Side-chain substitutions in a nanobody directed at a putative pre-16S rRNA nuclease

A site built largely from loops poses a mixed chemical problem. Its nonpolar side chains offer surface to bury, but they lie among charged groups and exposed backbone, which give up water at a cost unless they find new hydrogen-bond partners. The site considered here, where methionine, leucine and isoleucine sit beside aspartate, lysine and arginine, belongs to a putative pre-16S rRNA nuclease from Bacteroidota. The binder was a nanobody (VHH) of 115 residues. All structures and binding effects came from computation rather than measurement.

Target sequence, possibly a single domain of the protein: MGRILAIDYGTKRTGFAVTDPLKMIASSLETVQTNVIMKFIKEYLQKEEVEHFVIGLPKGLDGKATDNTKPTQNFGKKLAIEFPSIPITYIDERFTSKMAEQSMIAGGMKKKDRKVKGNVDKISAAIILQSFLDQNSY

Starting nanobody sequence: QLQLVESGGGLVQAGGSMRLSCAASRNVLDYAFGWHRQAPGKQRELVAKILGDRIRYADSVKGRFTISRDNTKNTVYLQMNSLKVEDTAVYYCAASDIPTLPLYWGQGTQVTVSS

Computed backbone of the complex, before any changes:
Amino acid sequence: MGRILAIDYGTKRTGFAVTDPLKMIASSLETVQTNVIMKFIKEYLQKEEVEHFVIGLPKGLDGKATDNTKPTQNFGKKLAIEFPSIPITYIDERFTSKMAEQSMIAGGMKKKDRKVKGNVDKISAAIILQSFLDQNSY
Amino acid sequence: QLQLVESGGGLVQAGGSMRLSCAASRNVLDYAFGWHRQAPGKQRELVAKILGDRIRYADSVKGRFTISRDNTKNTVYLQMNSLKVEDTAVYYCAASDIPTLPLYWGQGTQVTVSS
Repeated sequence: MGRILAIDYGTKRTGFAVTDPLKMIASSLETVQTNVIMKFIKEYLQKEEVEHFVIGLPKGLDGKATDNTKPTQNFGKKLAIEFPSIPITYIDERFTSKMAEQSMIAGGMKKKDRKVKGNVDKISAAIILQSFLDQNSY
Repeated sequence: QLQLVESGGGLVQAGGSMRLSCAASRNVLDYAFGWHRQAPGKQRELVAKILGDRIRYADSVKGRFTISRDNTKNTVYLQMNSLKVEDTAVYYCAASDIPTLPLYWGQGTQVTVSS
């Protein structure tokens, strides 16, 4: 029984979120410098089972690529080569729902206050992951 | 720290009904819960899960099984109707408090459905 790992790719810093093993709750995991992103993923997968990657795909409000769109796509290609047995889904960040944000913030803030102090990047990855869970009827 | 205790298993005839209970040792209002089962020689599989108002079932049990919870008793239930021989398994209760940590598991209760 595996988790879903969400990735909010940035050219300098990258945020991560994971689900619980029942895949019902998105929770912030970590923020790292992007130059160590593959090392972080490899180390995490040695400790926890991951069955699905979710990558936030940044686009402008007009649907056109931003400066971060192509680097994110290139990262996704590298990730697929490194972990060919784990499917990858992209979430268009323009379509994250307000309901997913409210569900995640309410639940995640309570859990984070007890356990981990997050930052904006960690919260963004969790919103991406909660949107994925909502869209796929998890 | 959190302890989960399943009860209600036993022997039942095919077509019959049974209710399993999972009692938690403390308040679990914000926890996600799952019922899982493991038949001999098979992998443990999810049967049903609940978090607040969100409920999901495995396809094999939809329409026959119902998960519910009573927060005043810190107890989660699995009502199993129209039981089949294929439902024979050890049933486990599982809970998640902190998503990044492993699940809490009960010890399991045997359900045997005879033809």

Residues were numbered sequentially along each chain, without an antibody numbering scheme. In the starting model, the nanobody's three binding loops, CDR1 to CDR3, gathered around the target loop running from Asp20 to Ile25, and further contacts reached both ends of the target chain. Each variant was made from the best design then available, termed the template, and was compared with it.

Substitution of Ala32 to Phe, in the nanobody's CDR1, left a large predicted advantage with the template. The alanine had rested against Met24 of the target, whereas the variant could not be placed on the target with confidence. An aromatic ring may have been too bulky for a space that accommodated a methyl group.

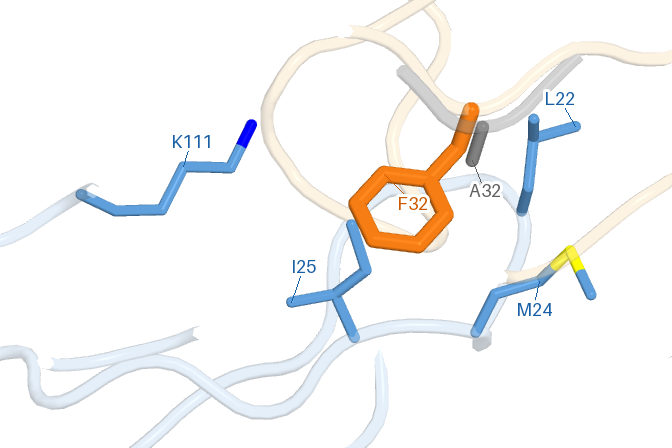
Ala32 to Phe is overlaid on the template's pose, with the old side chain in gray, the new one in orange and target residues Leu22, Met24, Ile25 and Lys111 in blue. In every panel, a dashed line is a polar contact in that particular model; some don't hold up in repeat predictions, and the text doesn't count them.

The computed effect of Asp97 to Trp, in CDR3, was to reduce binding sharply. The aspartate had made no persistent contact with the target, and the variant yielded no reliable complex, so the contacts did not explain the loss. Exchanging a small acid for a large indole may have disturbed the conformation of CDR3.

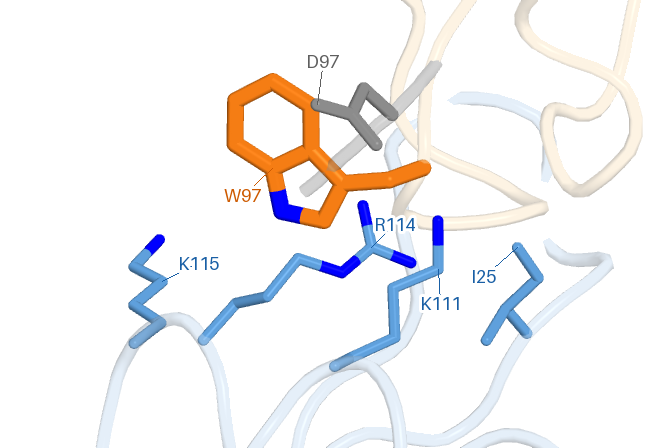
Asp97 to Trp is overlaid on the template's pose, with target residues Ile25, Lys111, Arg114 and Lys115.

When Phe33 to Met was introduced into CDR1 of the template, predicted binding declined. The phenylalanine had only grazed target Leu22, and with methionine the binding geometry became uncertain. Since so little direct contact was at stake, the rigid ring perhaps supported the nanobody's own structure in a way that a flexible thioether chain could not.

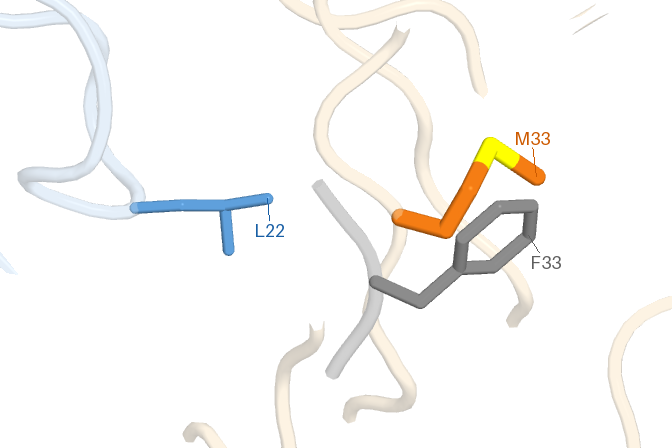
Phe33 to Met is shown with target residue Leu22.

The Gly34 to Met variant, also in CDR1, showed a large loss in modelled affinity. The glycine had lain at the very edge of contact with target Leu22, and no dependable arrangement emerged for the variant. Glycine fits tight spaces and permits backbone angles that other residues disfavor, and either property could have mattered here.

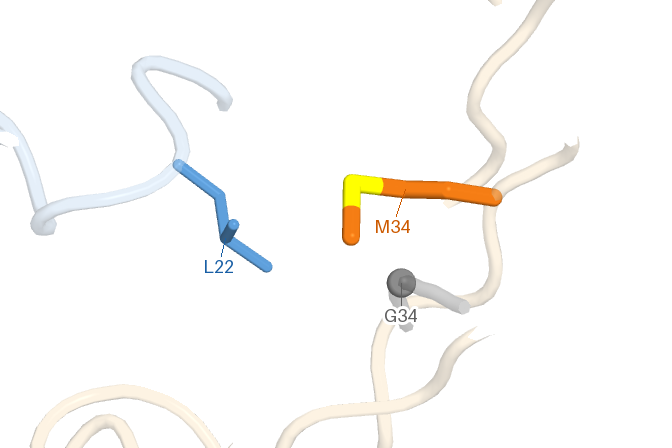
Gly34 to Met is shown with target residue Leu22.

According to the prediction, the Leu103 to Phe variant bound about as well as the template, and it was not carried forward. At this CDR3 position, both side chains lay against target Pro21 and Leu22. Elsewhere, nanobody Pro99 gained packing with target Val18 and Thr19, while the backbone of nanobody Thr100 and Leu101 lost its hydrogen bonding to target Arg3. These changes may have roughly cancelled.

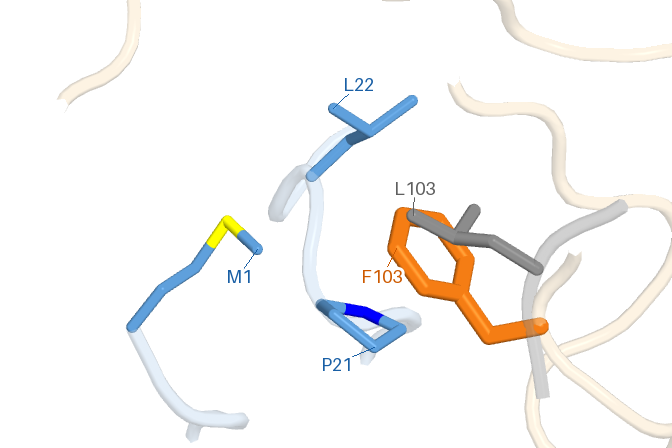
Leu103 to Phe is shown with target residues Met1, Pro21 and Leu22.

Comparison of Pro99 to His, in CDR3, with the template gave the predicted advantage to the template. The proline had fitted against target Asp20, Ile25 and Ser27, with its backbone hydrogen-bonded to target Arg3. The histidine variant had no well-defined placement. A compact ring that restrains the backbone probably suited this surface better than a larger, more polar imidazole.

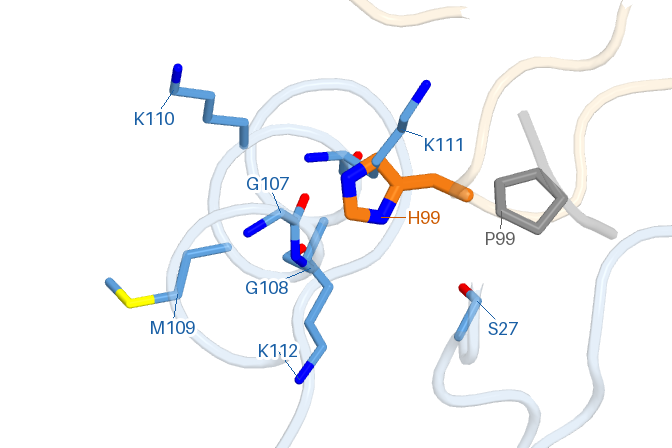
Pro99 to His is overlaid on the template's pose, with target Ser27 and the target segment from Gly107 to Lys112.

The effect of Asp97 to Glu, in CDR3, was to weaken predicted binding greatly. The aspartate had no stable target partner, and the variant could not be positioned reliably, so again the contacts offered no explanation. Because glutamate keeps the charge and adds only a methylene group, negative charge alone appeared insufficient. Together with the tryptophan result, this suggested that the loop depended on the short reach or particular geometry of aspartate.

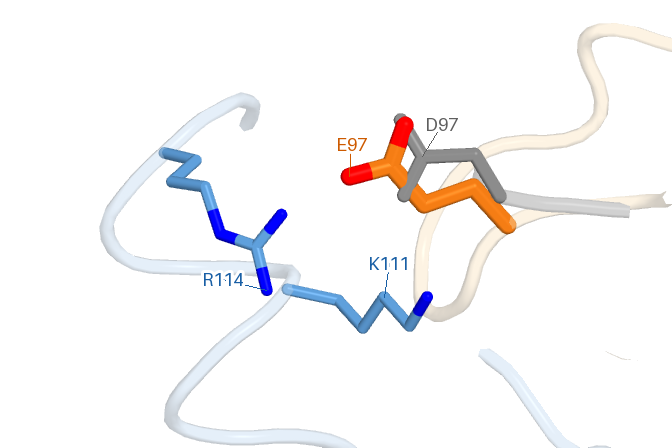
Asp97 to Glu is overlaid on the template's pose, with target residues Lys111 and Arg114.

When Pro102 to Ala was introduced into CDR3, predicted binding improved greatly, and the variant became the template. The proline had only brushed target Arg3, and the alanine made no lasting contact, but the nanobody shifted on the site. Its Ser96 gained a hydrogen bond to target Asp20, and its Leu101 settled against target Asp20 and Ile25. In exchange, nanobody Arg54 lost its packing with target Met24, and nanobody Pro99 gave up its backbone hydrogen bond to target Arg3 and its contact with target Asp20. The benefit therefore seemed indirect: removing the proline's constraint may have let neighboring residues fit the target better.

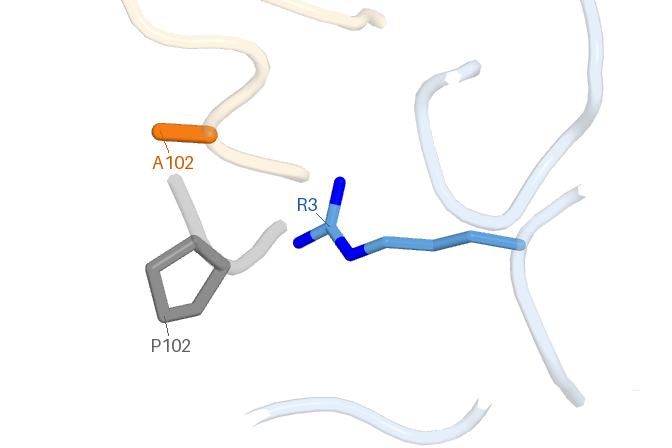
Pro102 to Ala is shown with target residue Arg3.

The Gly34 to Pro variant suffered a large loss in computed affinity. In the new template this CDR1 glycine made only marginal contact with target Met24, and the proline variant gave no trustworthy complex. With both flexible methionine and rigid proline strongly disfavored, the position appeared to need either the small size or the backbone freedom of glycine.

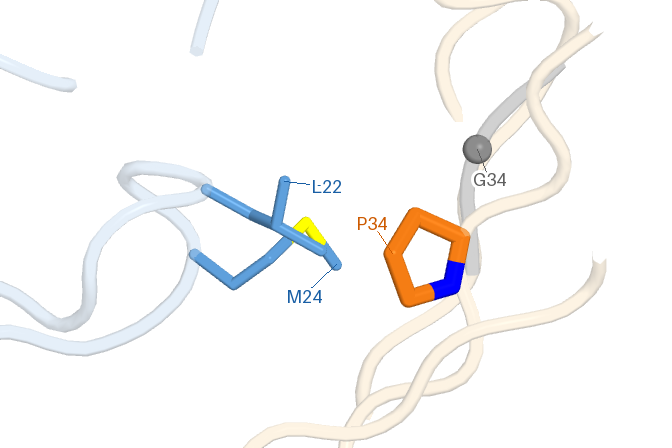
Gly34 to Pro is shown with target residues Leu22 and Met24.

The Lys49 to Leu variant, altered in CDR2, was predicted to bind far more weakly than the template. The lysine had lain along target Met24 while hydrogen-bonding to the backbone of target Lys23, and without it the nanobody's position was unresolved. Lysine combines a long hydrocarbon stem with a charged hydrogen-bond donor. Leucine retains the nonpolar character but lacks the reach and the donor, which plausibly accounted for the loss.

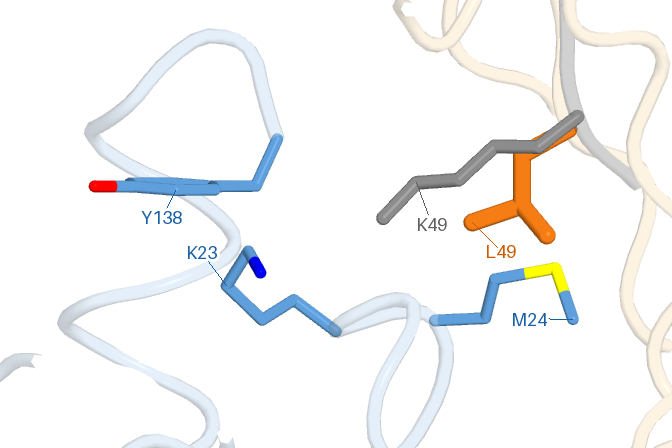
Lys49 to Leu is shown with target residues Lys23, Met24 and Tyr138.

Set against the template that now contained Ala102, Leu103 to Phe gave the predicted advantage to the variant, which became the template in turn. The ring kept the leucine's contacts with target Pro21 and Leu22 and also reached target Met1, covering more of this nonpolar patch. Nanobody Lys49 gained packing with target Leu22, and nanobody Leu101 with target Thr19, although nanobody Ala32 parted from target Ile25. The same substitution had been neutral beside Pro102, so its value depended on its neighbor, perhaps because the shifted pose brought the target methionine within range.

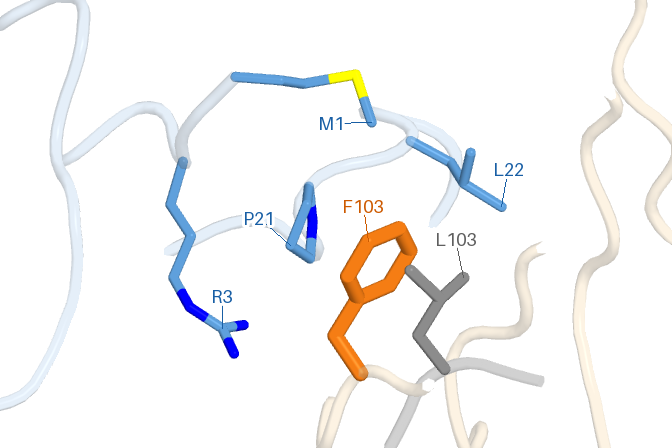
Leu103 to Phe is shown with target residues Met1, Arg3, Pro21 and Leu22.

The modelled effect of Leu51 to Trp, in CDR2, was to reduce binding severely. The leucine had pressed against target Met24, whereas the tryptophan met target Ile25 in an altered pose. Nanobody His36 moved from target Met1 to Met24, and the hydrogen bond from nanobody Lys49 moved from the backbone of target Leu22 to that of Met24. Nanobody Leu46 reached target Tyr138, but nanobody Ala32 lost target Met24. The indole was probably too large for the existing fit and forced a less favorable one.

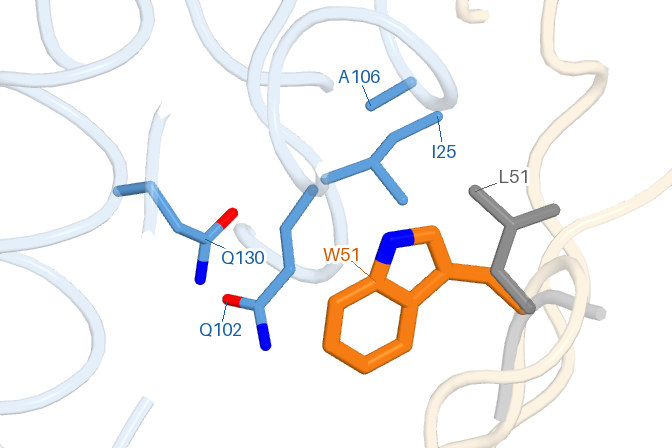
Leu51 to Trp is shown with the template overlaid on the variant's pose, alongside target residues Ile25, Gln102, Ala106 and Gln130.

When Phe103 to Ala was introduced into CDR3, computed binding declined. Alanine still touched target Pro21 and Leu22, but neither it nor nanobody His36 reached target Met1. Nanobody Lys49 lost its hydrogen bond and packing with target Leu22, engaging the target's Lys23 backbone and Tyr138 instead, and nanobody Ala32 regained target Ile25. This partial reversal of the changes seen with phenylalanine supported the inference that the ring helped by spanning the patch as far as target Met1.

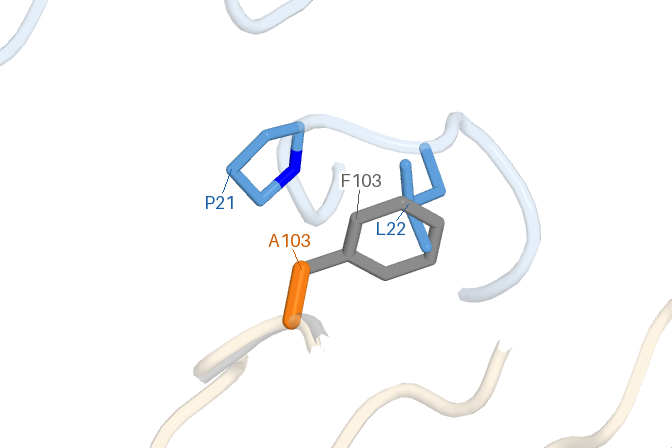
Phe103 to Ala is shown with the template overlaid on the variant's pose, alongside target residues Pro21 and Leu22.

The Lys49 to Val variant, in CDR2, showed a steep fall in predicted affinity. In this template the lysine had hydrogen-bonded to the backbone of target Leu22 and lain against target Leu22 and Met24. No convincing binding mode was found with valine. As with leucine, a shorter, purely nonpolar side chain presumably could not replace one that engaged both the backbone and the side chains of the target loop.

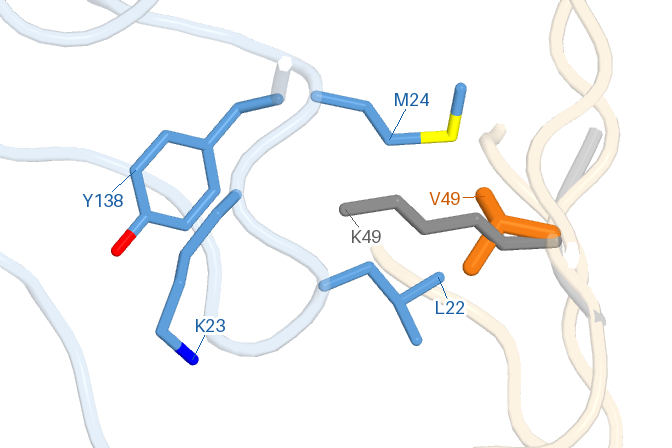
Lys49 to Val is overlaid on the template's pose, with target residues Leu22, Lys23, Met24 and Tyr138.

According to the prediction, the Ala32 to Ile variant bound much more weakly than the template. Where the CDR1 alanine had touched only target Met24, isoleucine also met target Asp20, Leu22 and Ile25. However, nanobody Ser96 lost its hydrogen bond to target Asp20, and nanobody Leu101 lost contact with target Thr19. The branched side chain may have crowded the loop and shielded the target's carboxylate while depriving it of a partner. As with phenylalanine at this position, added bulk was disfavored, even though here it brought broader contact.

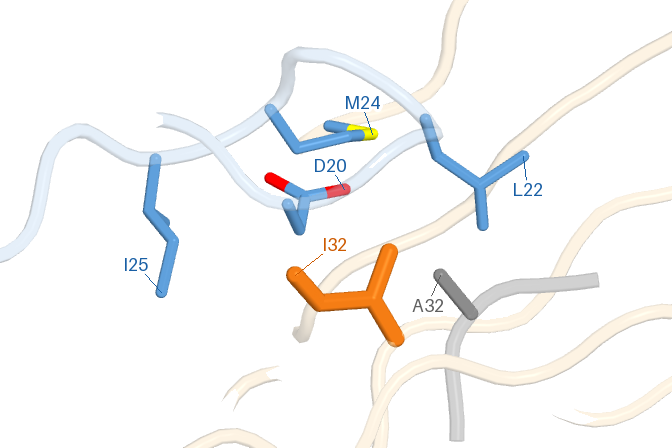
Ala32 to Ile is shown with target residues Asp20, Leu22, Met24 and Ile25.

The best design overall carried Pro102 to Ala and Leu103 to Phe. It was predicted to bind far better than the starting nanobody, and its interface was modelled with confidence.

Final nanobody sequence: QLQLVESGGGLVQAGGSMRLSCAASRNVLDYAFGWHRQAPGKQRELVAKILGDRIRYADSVKGRFTISRDNTKNTVYLQMNSLKVEDTAVYYCAASDIPTLAFYWGQGTQVTVSS

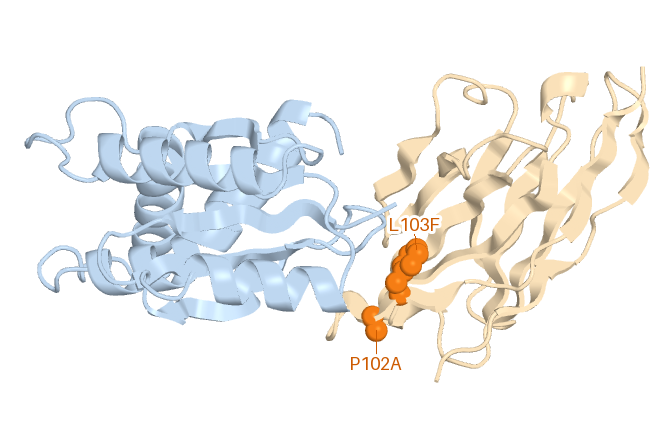
The whole final complex is shown with the target in pale blue, the nanobody in pale orange and the side chains that differ from the start as orange spheres.

Taken together, the predictions favored a binder that covered the nonpolar side chains of the target loop while hydrogen-bonding to its polar groups. Target Met24 was surrounded by nanobody Ala32, Lys49, Leu51 and Arg54. Here the preference was for a small side chain at position 32, a long hydrogen-bond donor at 49 and a medium-sized aliphatic group at 51. The target patch of Met1, Pro21 and Leu22 was best served by an aromatic ring at nanobody position 103, provided that alanine had replaced proline at 102.

Other nanobody residues carried part of the final interface but were never varied, so their preferences could only be inferred from the model. Arg54 hydrogen-bonded to the target backbone at Met24 and Tyr138, and Arg56 did so at Tyr138. Ser96 offered a small polar partner to target Asp20. Leu101 covered target Val18, Thr19, Asp20 and Ile25 while its backbone bonded to target Arg3. Ile98 met target Ile25, and the framework residues His36 and Trp105 lay against target Met1.

The predictions argued against added bulk at nanobody positions 32 and 51, and against nonpolar replacements for Lys49. They also favored keeping the nanobody's Pro99, Phe33, Gly34 and Asp97, although the last three made little or no contact with the target. At this site, sparse contact was no assurance that a residue could be changed freely.